Designing a minibinder against an acidic sheet and its neighbouring helix

This site asks a binder to cover exposed hydrocarbon while accommodating the carboxylates around it, which are costly to strip of water. It lies on a helix-turn-helix protein from Spirosomataceae, where acidic strands and an adjacent helix display aliphatic and aromatic side chains.

Target sequence: MKSKKDLIVDAQPVKEKSVIKLIVEGEEGSLWGRVEYENNLIVDEADSIEQLQKQMRQLLSDFHDLDSKSYEFVIEFDLTAFFIEFDFLKMTKIAELSGLNGSLVRQYATGKKHPSAKQAEKIENAVKQLAQQLSNVHIYAR

Starting minibinder: RKFYFKRNPPLLNQPLSRELRELLREMARELLEAQKIKDPEESEKRIQQIIEYYNKKIEEVLSQ

Predicted structure:
């Protein structure tokens, strides 16, 4: 019988995974992803980030023989894609947390305007602050 | 198209139109099907046909 100690010894250390940038842009309710890998541009469309990642992993496997376990995506959203994926977030509340005007954030969400790098950072920080607040929530079942 | 959540150099210094994105997606799908052809000579012939066709279409889109 294999001891607990043997199982620990047999565990391979987790190799450092490579990181692949997945750029996601929203248009008309769809998410468009692209990956540049070894000078090839791979593009696909999906209705959710979960499905888009699945499709992109399959394409990287099919074209480059890239093992899905050898990498993680770093996902970058434009604001249109962000609000398509996270459609349950109120834009006015995100704007408030970001210190930005709600009408301006709506223009970013529809693609009518594009934020500066500084404005995008404010929105990202607000989203991260919200995630921290949500992680501290406890629900009482009465 | 410019990405604001993380600074990203313009992809190939050219924005991707909807038409270009759709062509690239179609090309990938066709190439995957051609790779499944069991006869290696037939597979390679089909792959070259797909590449020639889509390179021409992409060039037309980029020249607009």
């Amino acid at each position: 019988m294999k001891s607990k100690k043997d199982l620990i010894v047999d565990a391979q250390p987790v190799k450092e995974k490579s990181v692949i940038k997945l750029i996601v842009e929203g248009e008309e309710g769809s998410l468009w992803g692209r990956v540049e890998y070894e000078n090839n541009l791979i593009v696909d469309e999906a209705d959710s980030i979960e499905q888009l990642q699945k499709q992109m992993r399959q394409l990287l496997s099919d074209f480059h023989d890239l093992d899905s376990k050898s990498y993680e995506f770093v996902i970058e959203f434009d604001l249109t894609a962000f609000f398509i994926e996270f459609d349950f977030l109120k834009m006015t509340k995100i704007a408030e947390l970001s210190g930005l005007n709600g009408s301006l954030v709506r223009q970013y969400a529809t693609g009518k305007k594009h934020p500066s790098a500084k404005q995008a950072e404010k929105i990202e920080n607000a989203v991260k602050q919200l995630a921290q607040q949500l992680s501290n929530v406890h629900i009482y079942a009465r | 198209r410019k990405f604001y959540f993380k600074r990203n150099p313009p992809l190939l210094n050219q924005p991707l139109s909807r038409e270009l994105r759709e062509l690239l997606r179609e090309m990938a799908r066709e190439l995957l099907e051609a790779q499944k052809i069991k006869d290696p000579e037939e597979s390679e012939k089909r792959i070259q046909q797909i590449i020639e066709y889509y390179n021409k279409k992409i060039e037309e889109v980029l020249s607009q």

Structures and binding effects here are computed rather than measured, so they may be mistaken.

The starting binder lays Leu11, Leu12 and Leu16 of its N-terminal loop over the target's Arg34, Glu36 and Leu41. From its first helix, Arg18, Arg21 and Arg25 pair with target carboxylates, while Ala28, Leu31 and Leu32 gather around the target's Phe63. Each step mutates the best design so far, called the reference, and is compared with it.

1. Methionine in place of the binder's Leu11 ranks lower. The leucine rests on the target's Leu41, whereas the variant cannot be placed with confidence. A flexible chain may seat this loop less well than a branched one, but that is conjecture, and leucine stays.

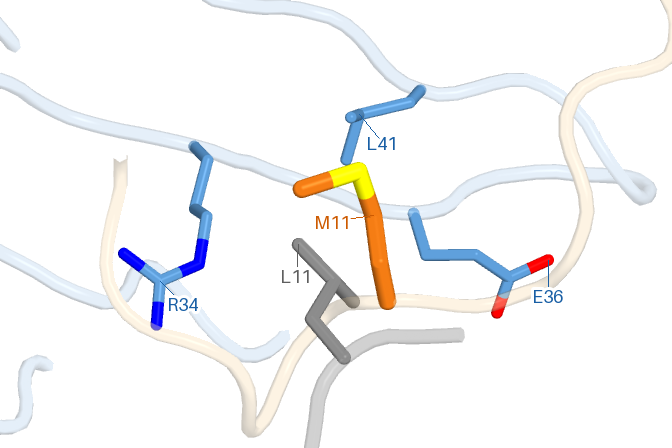
Methionine in place of Leu11 near target Arg34, Glu36 and Leu41, with the old side chain gray, the new one orange and target residues blue. In every panel, a dashed line is a polar contact in that particular model; a bond that most other predictions lack is treated as absent in the text.

2. With glutamine in place of Lys6 and isoleucine in place of Glu22, predicted affinity rises sharply. Loop position 6 goes from no consistent contact to grazing the target's Asn39, and helix position 22 only brushes target Trp32 before and after. Binder Arg25 stops packing against target Glu45. These small changes do not explain the gain or apportion it. Both mutations enter the reference.

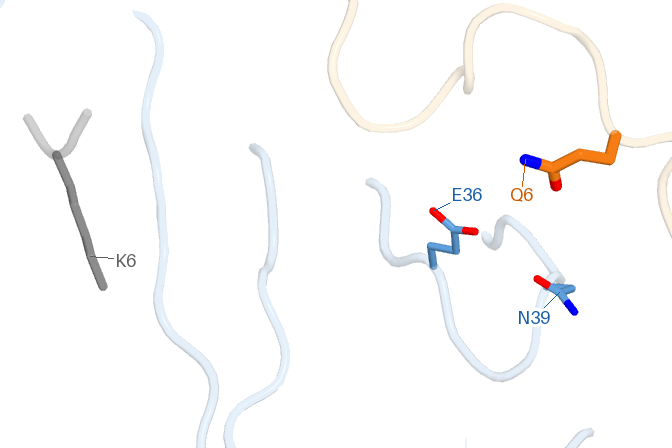
Glutamine in place of Lys6, with target Glu36 and Asn39.

3. Tyrosine in place of Arg21 and alanine in place of Leu31, both in the first helix, leave the ranking about level. Arginine pairs with target Glu27 and lies on Trp32; tyrosine instead hydrogen-bonds to target Glu25 and Arg34 and packs against Glu25, Trp32 and Val43. Alanine still reaches the target's Phe63. The new polar contacts may offset the lost salt bridge. Neither mutation is kept.

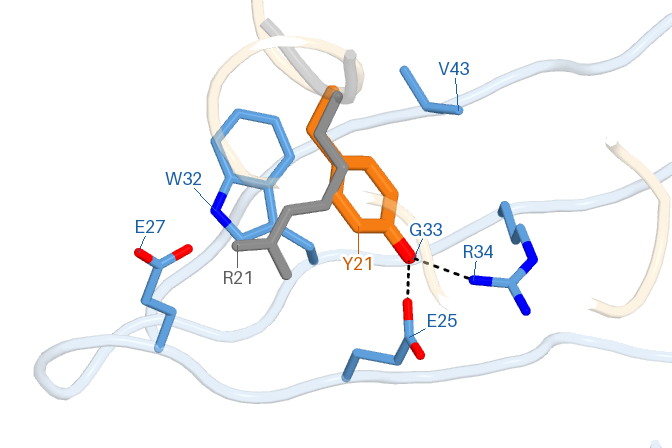
Tyrosine in place of Arg21, among target Glu25, Glu27, Trp32, Arg34 and Val43.

4. Methionine in place of Phe3, together with tyrosine in place of Gln35, makes little difference in silico. In the loop, methionine gives up packing on target Asn40 and Ile42 but retains Phe63 and the backbone hydrogen bond to Asn40. Helix position 35 leaves target Phe63 and merely skims Asp62. Another hydrophobic side chain apparently can serve at position 3, but the reference stands.

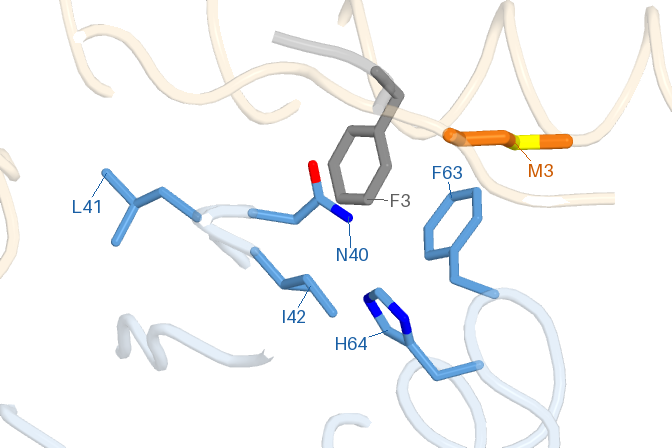
Methionine in place of Phe3, beside target Asn40, Ile42 and Phe63.

5. The modelled interaction gets much weaker with threonine in place of Lys2 and lysine in place of Ala28. The binder shifts: position 2 moves from the fringe of target Asn40 onto Leu59, and position 28 trades target Phe63 for a salt bridge with Asp44. Binder Leu31 also loses Phe63. A charge introduced into this hydrophobic cluster plausibly displaces the helix, though threonine may contribute. Both are discarded.

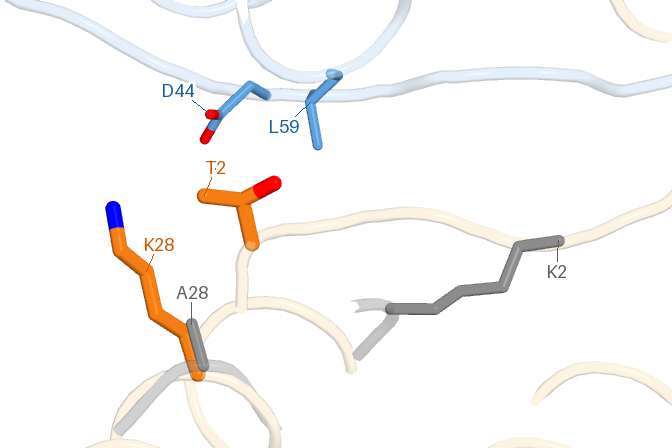
Threonine in place of Lys2 and lysine in place of Ala28, with target Asp44 and Leu59.

6. A variant with arginine in place of Lys2 and glutamine in place of Leu32 ranks far lower. The lysine hardly meets target Asn40, while the leucine lies against target Asp62 and Phe63. No reliable arrangement emerges for the variant. Arginine conserves the charge, so suspicion falls on the polar amide replacing hydrocarbon at position 32. The reference is unchanged.

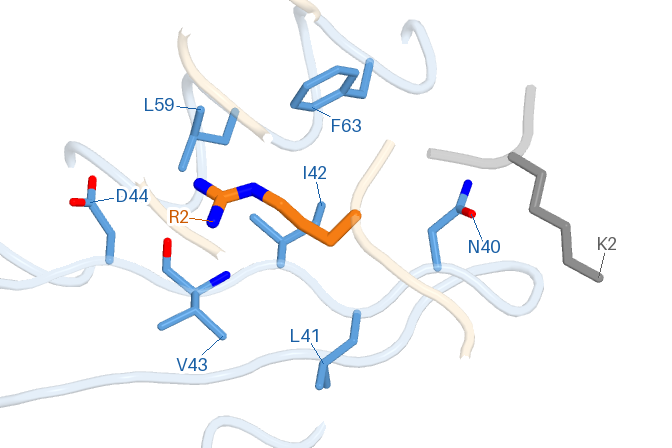
Arginine in place of Lys2, with target residues including Asn40, Leu41 and Phe63.

7. Lysine in place of Arg21 and glutamate in place of Gln48 together outperform the reference in silico. Lysine preserves the contact with target Trp32 and the salt bridge to Glu27, and adds both packing and a salt bridge with Glu25. Position 48, in the second helix, has no regular target contact in either form. Engaging both carboxylates is the likelier benefit, although the mutations are not separated. Both are carried forward.

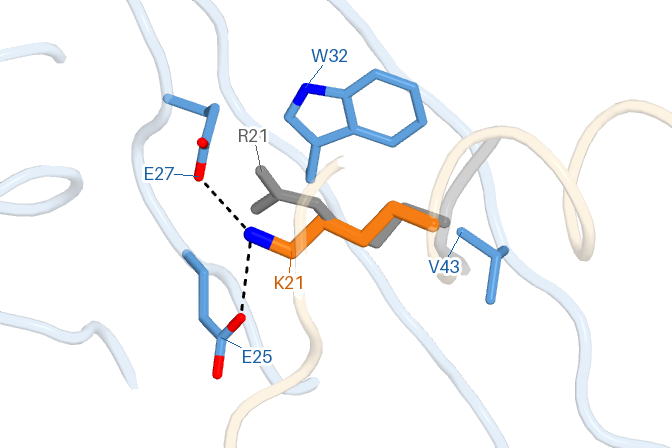
Lysine in place of Arg21, with target Glu25, Glu27, Trp32 and Val43.

8. Predicted affinity falls steeply with glycine in place of Asn13. The asparagine only grazes target Lys21 and Ile23, and glycine gains a backbone hydrogen bond to Glu36. Next door, however, binder Leu12 loses its packing on target Ile23 and Arg34 and its backbone bond to Arg34. Glycine's freedom probably lets the loop slip out of register. Asparagine remains.

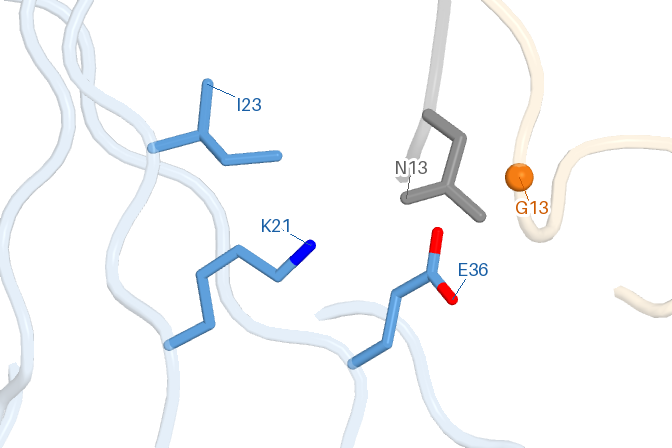
Glycine in place of Asn13, near target Lys21, Ile23 and Glu36.

9. Tyrosine in place of Arg1 underperforms in silico. This terminal residue exchanges a glancing contact with target Glu38 for another with Asn40, which explains little. Losing a positive charge near an acidic surface could matter, and the arginine is retained.

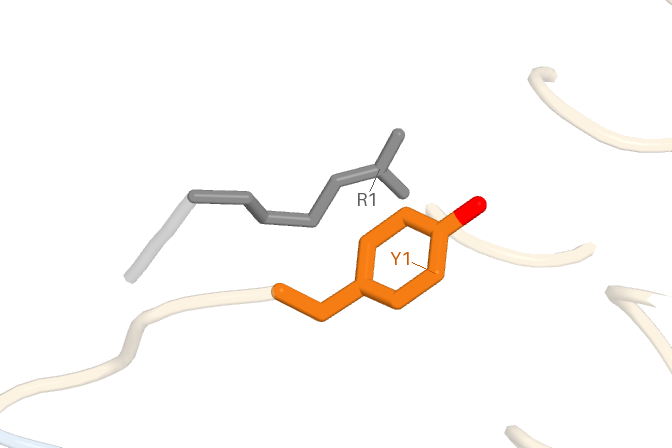
Tyrosine in place of Arg1 at the binder's N-terminus.

10. With tryptophan in place of Ala28, predicted affinity holds roughly steady. Alanine touches only target Phe63, whereas the indole also covers Asn40, Leu41, Ile42 and Leu59 and hydrogen-bonds to the Leu41 backbone. Binder Arg29 gains a salt bridge with target Asp44. There is evidently room for a large ring, yet the extra contacts bring no net gain, so the reference keeps alanine.

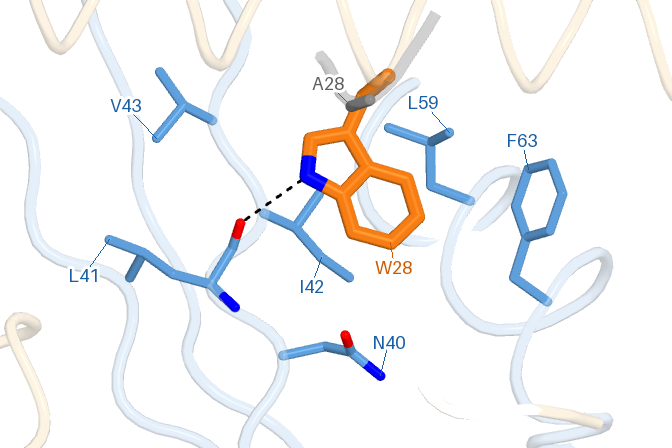
Tryptophan in place of Ala28, among target Asn40, Leu41, Ile42, Leu59 and Phe63.

11. Proline in place of both Phe3 and Leu12 makes the modelled interaction far weaker. Position 3 goes from packing on target Asn40 and Phe63 to skimming Phe63 and His64. Position 12 loses its hold on target Ile23, Arg34, Val35, Glu36 and Leu41, including the backbone bond to Arg34. Proline restricts the backbone and has no amide hydrogen, so either mutation could unseat the loop. Neither is adopted.

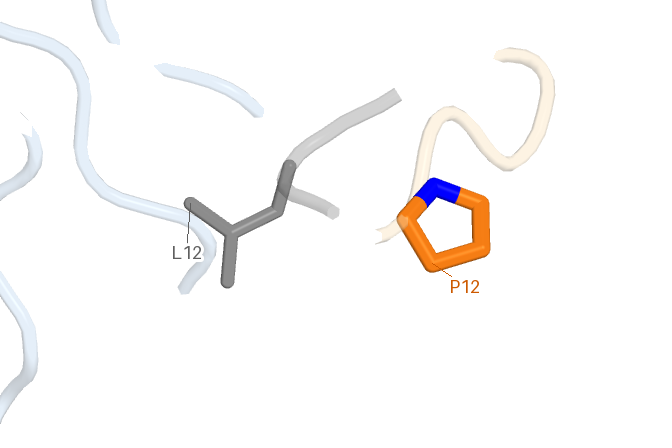
Proline in place of Leu12 in the binder's loop.

12. Asparagine in place of Tyr4 ranks higher. The tyrosine lies across target Asn39, Asn40 and Leu41, while asparagine makes only light contact with the first two. Meanwhile binder Gln6 gains packing on target Leu41, and binder Leu32 on target Leu59. Removing the ring may let the rest of the binder settle more closely. This becomes the reference.

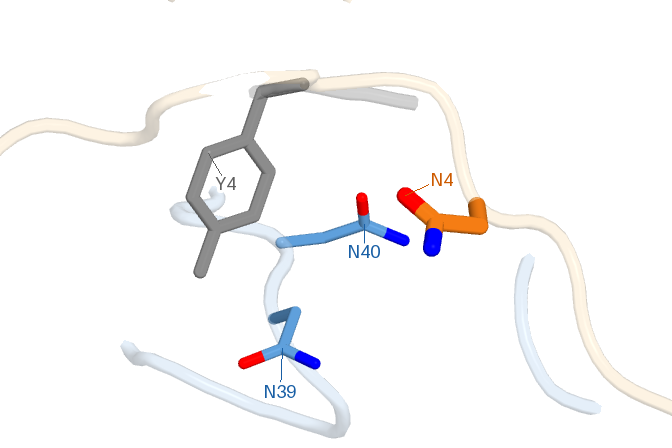
Asparagine in place of Tyr4, beside target Asn39 and Asn40.

13. Valine in place of Leu12, with tyrosine in place of Leu32, underperforms by a wide margin in silico. Valine keeps the backbone bond to target Arg34 and much of the packing, but no longer reaches target Lys21 or Ile23. Tyrosine leaves target Leu59, Asp62 and Phe63 for Gln58, and binder Phe3 loses Phe63 too. One side chain seems too short and the other too bulky, with their shares unresolved. Both leucines stay.

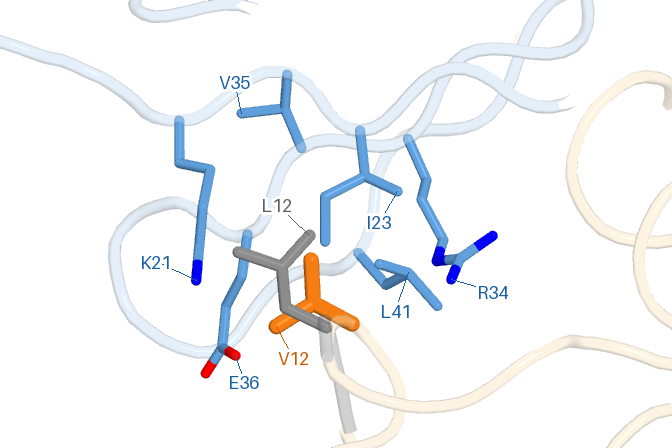
Valine in place of Leu12, with target Lys21, Ile23, Arg34, Glu36 and Leu41.

14. Predicted affinity falls a long way with tyrosine in place of Phe3 and leucine in place of the binder's Lys21. Tyrosine keeps the backbone bond to target Asn40 but loses Phe63. Leucine packs on target Trp32 and Val43 while forfeiting the salt bridges to Glu25 and Glu27. Unlike the tyrosine of step 3, it offers those acids no polar partner. Either loss could be responsible, and the pair is dropped.

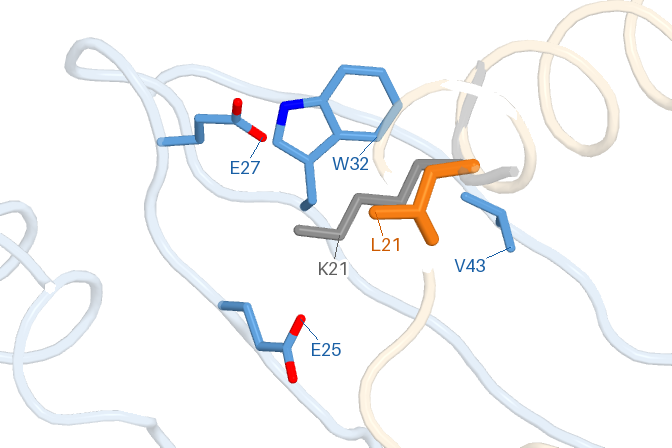
Leucine in place of binder Lys21, with target Glu25, Glu27, Trp32 and Val43.

15. With asparagine in place of Phe3, the modelled interaction gets weaker. The backbone bond to target Asn40 survives, but packing on Phe63 disappears, and binder Pro10 comes off target Leu41. This single mutation suggests that the side chain matters in its own right, consistent with methionine holding Phe63 in step 4. Phenylalanine is kept.

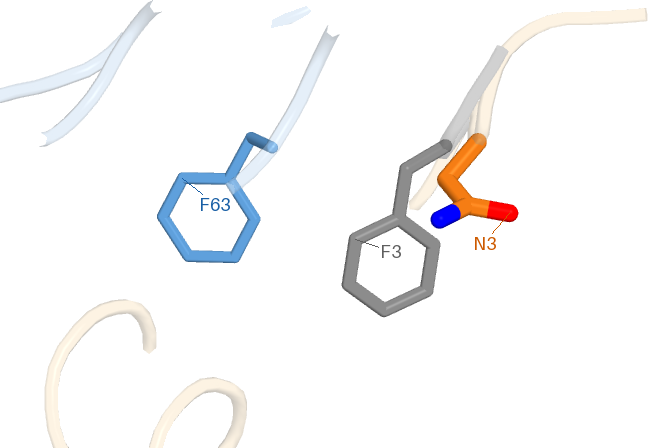
Asparagine in place of Phe3, with target Phe63.

16. Glutamate in place of Leu32, plus alanine in place of Gln35, ranks much lower. Leucine's packing on target Leu59, Asp62 and Phe63 vanishes, as does glutamine's light touch on the last two. The binder repositions, its Phe3 leaving target Asn40 and Phe63 for Val43. A carboxylate facing hydrocarbon and the target's Asp62 is the probable cause, though not isolated. Both mutations are set aside.

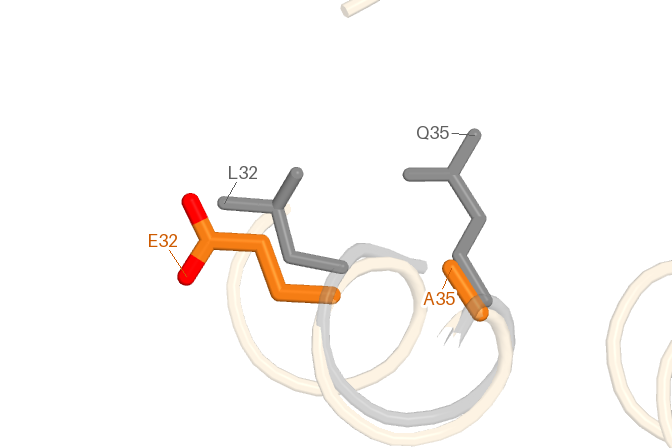
Glutamate in place of Leu32 and alanine in place of Gln35.

17. Valine in place of Gln6 and tyrosine in place of Arg25 underperform in silico. Valine retains the backbone bond to target Asn40 and packing on Leu41, but loses glutamine's hydrogen bond to the Leu41 backbone and its packing on Asn40. Tyrosine lies on target Trp32 and Asp44, giving up Val43 and the salt bridge to Glu45. Each removes a polar interaction, which may account for the decline. The reference stands.

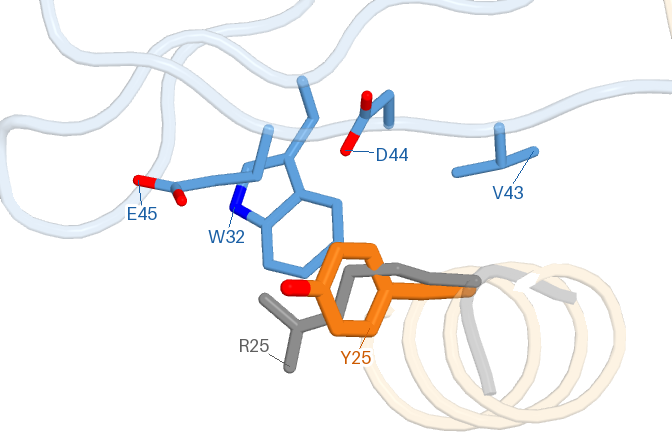
Tyrosine in place of Arg25, with target Trp32, Val43, Asp44 and Glu45.

The best design is the one from step 12, carrying Asn4, Gln6, Lys21, Ile22 and Glu48. It ranks far above the start, and its interface is predicted with confidence.

Final sequence: RKFNFQRNPPLLNQPLSRELKILLREMARELLEAQKIKDPEESEKRIEQIIEYYNKKIEEVLSQ

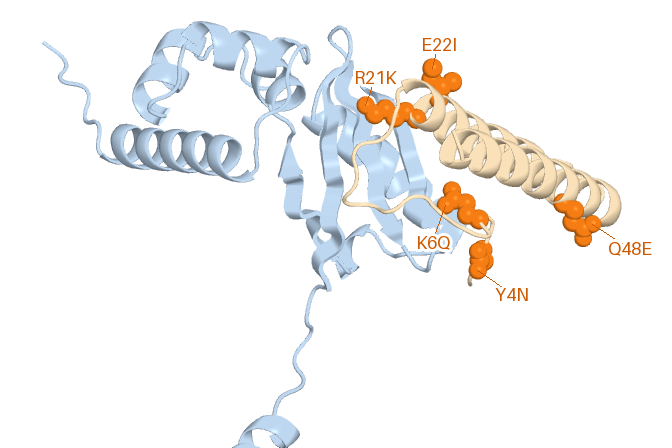
The final complex, with the target pale blue, the binder pale orange and side chains that differ from the start as orange spheres.

The predictions favor a binder that surrounds the target's Phe63 with hydrophobic side chains from positions 3, 5, 28, 31 and 32. Position 3 suits phenylalanine or perhaps methionine, and position 28 accepts alanine or tryptophan. Position 32 appears to need leucine, although its polar, acidic and aromatic replacements all come paired with other mutations. Charged residues within this cluster look best avoided.

Along the strands, the models favor a loop held by backbone hydrogen bonds from binder positions 3, 5 and 6 to target Asn40, and from 12 and 14 to target Arg34. The preferred side chains are asparagine over tyrosine at 4, glutamine at 6, and leucine at 11 and 12. Glycine at 13 is disfavored, as are the variants that shorten or constrain position 12.

For the acidic surface, the predictions favor long basic side chains on the first helix: binder Arg18 and Lys21 at target Glu27, Lys21 also at Glu25, Arg25 at Glu45, and Arg29 at Asp44. Positions 21 and 25 also cover the target's Trp32, so they seem best served by a hydrocarbon stem with a charged tip, and a purely nonpolar residue at 21 is probably one to avoid.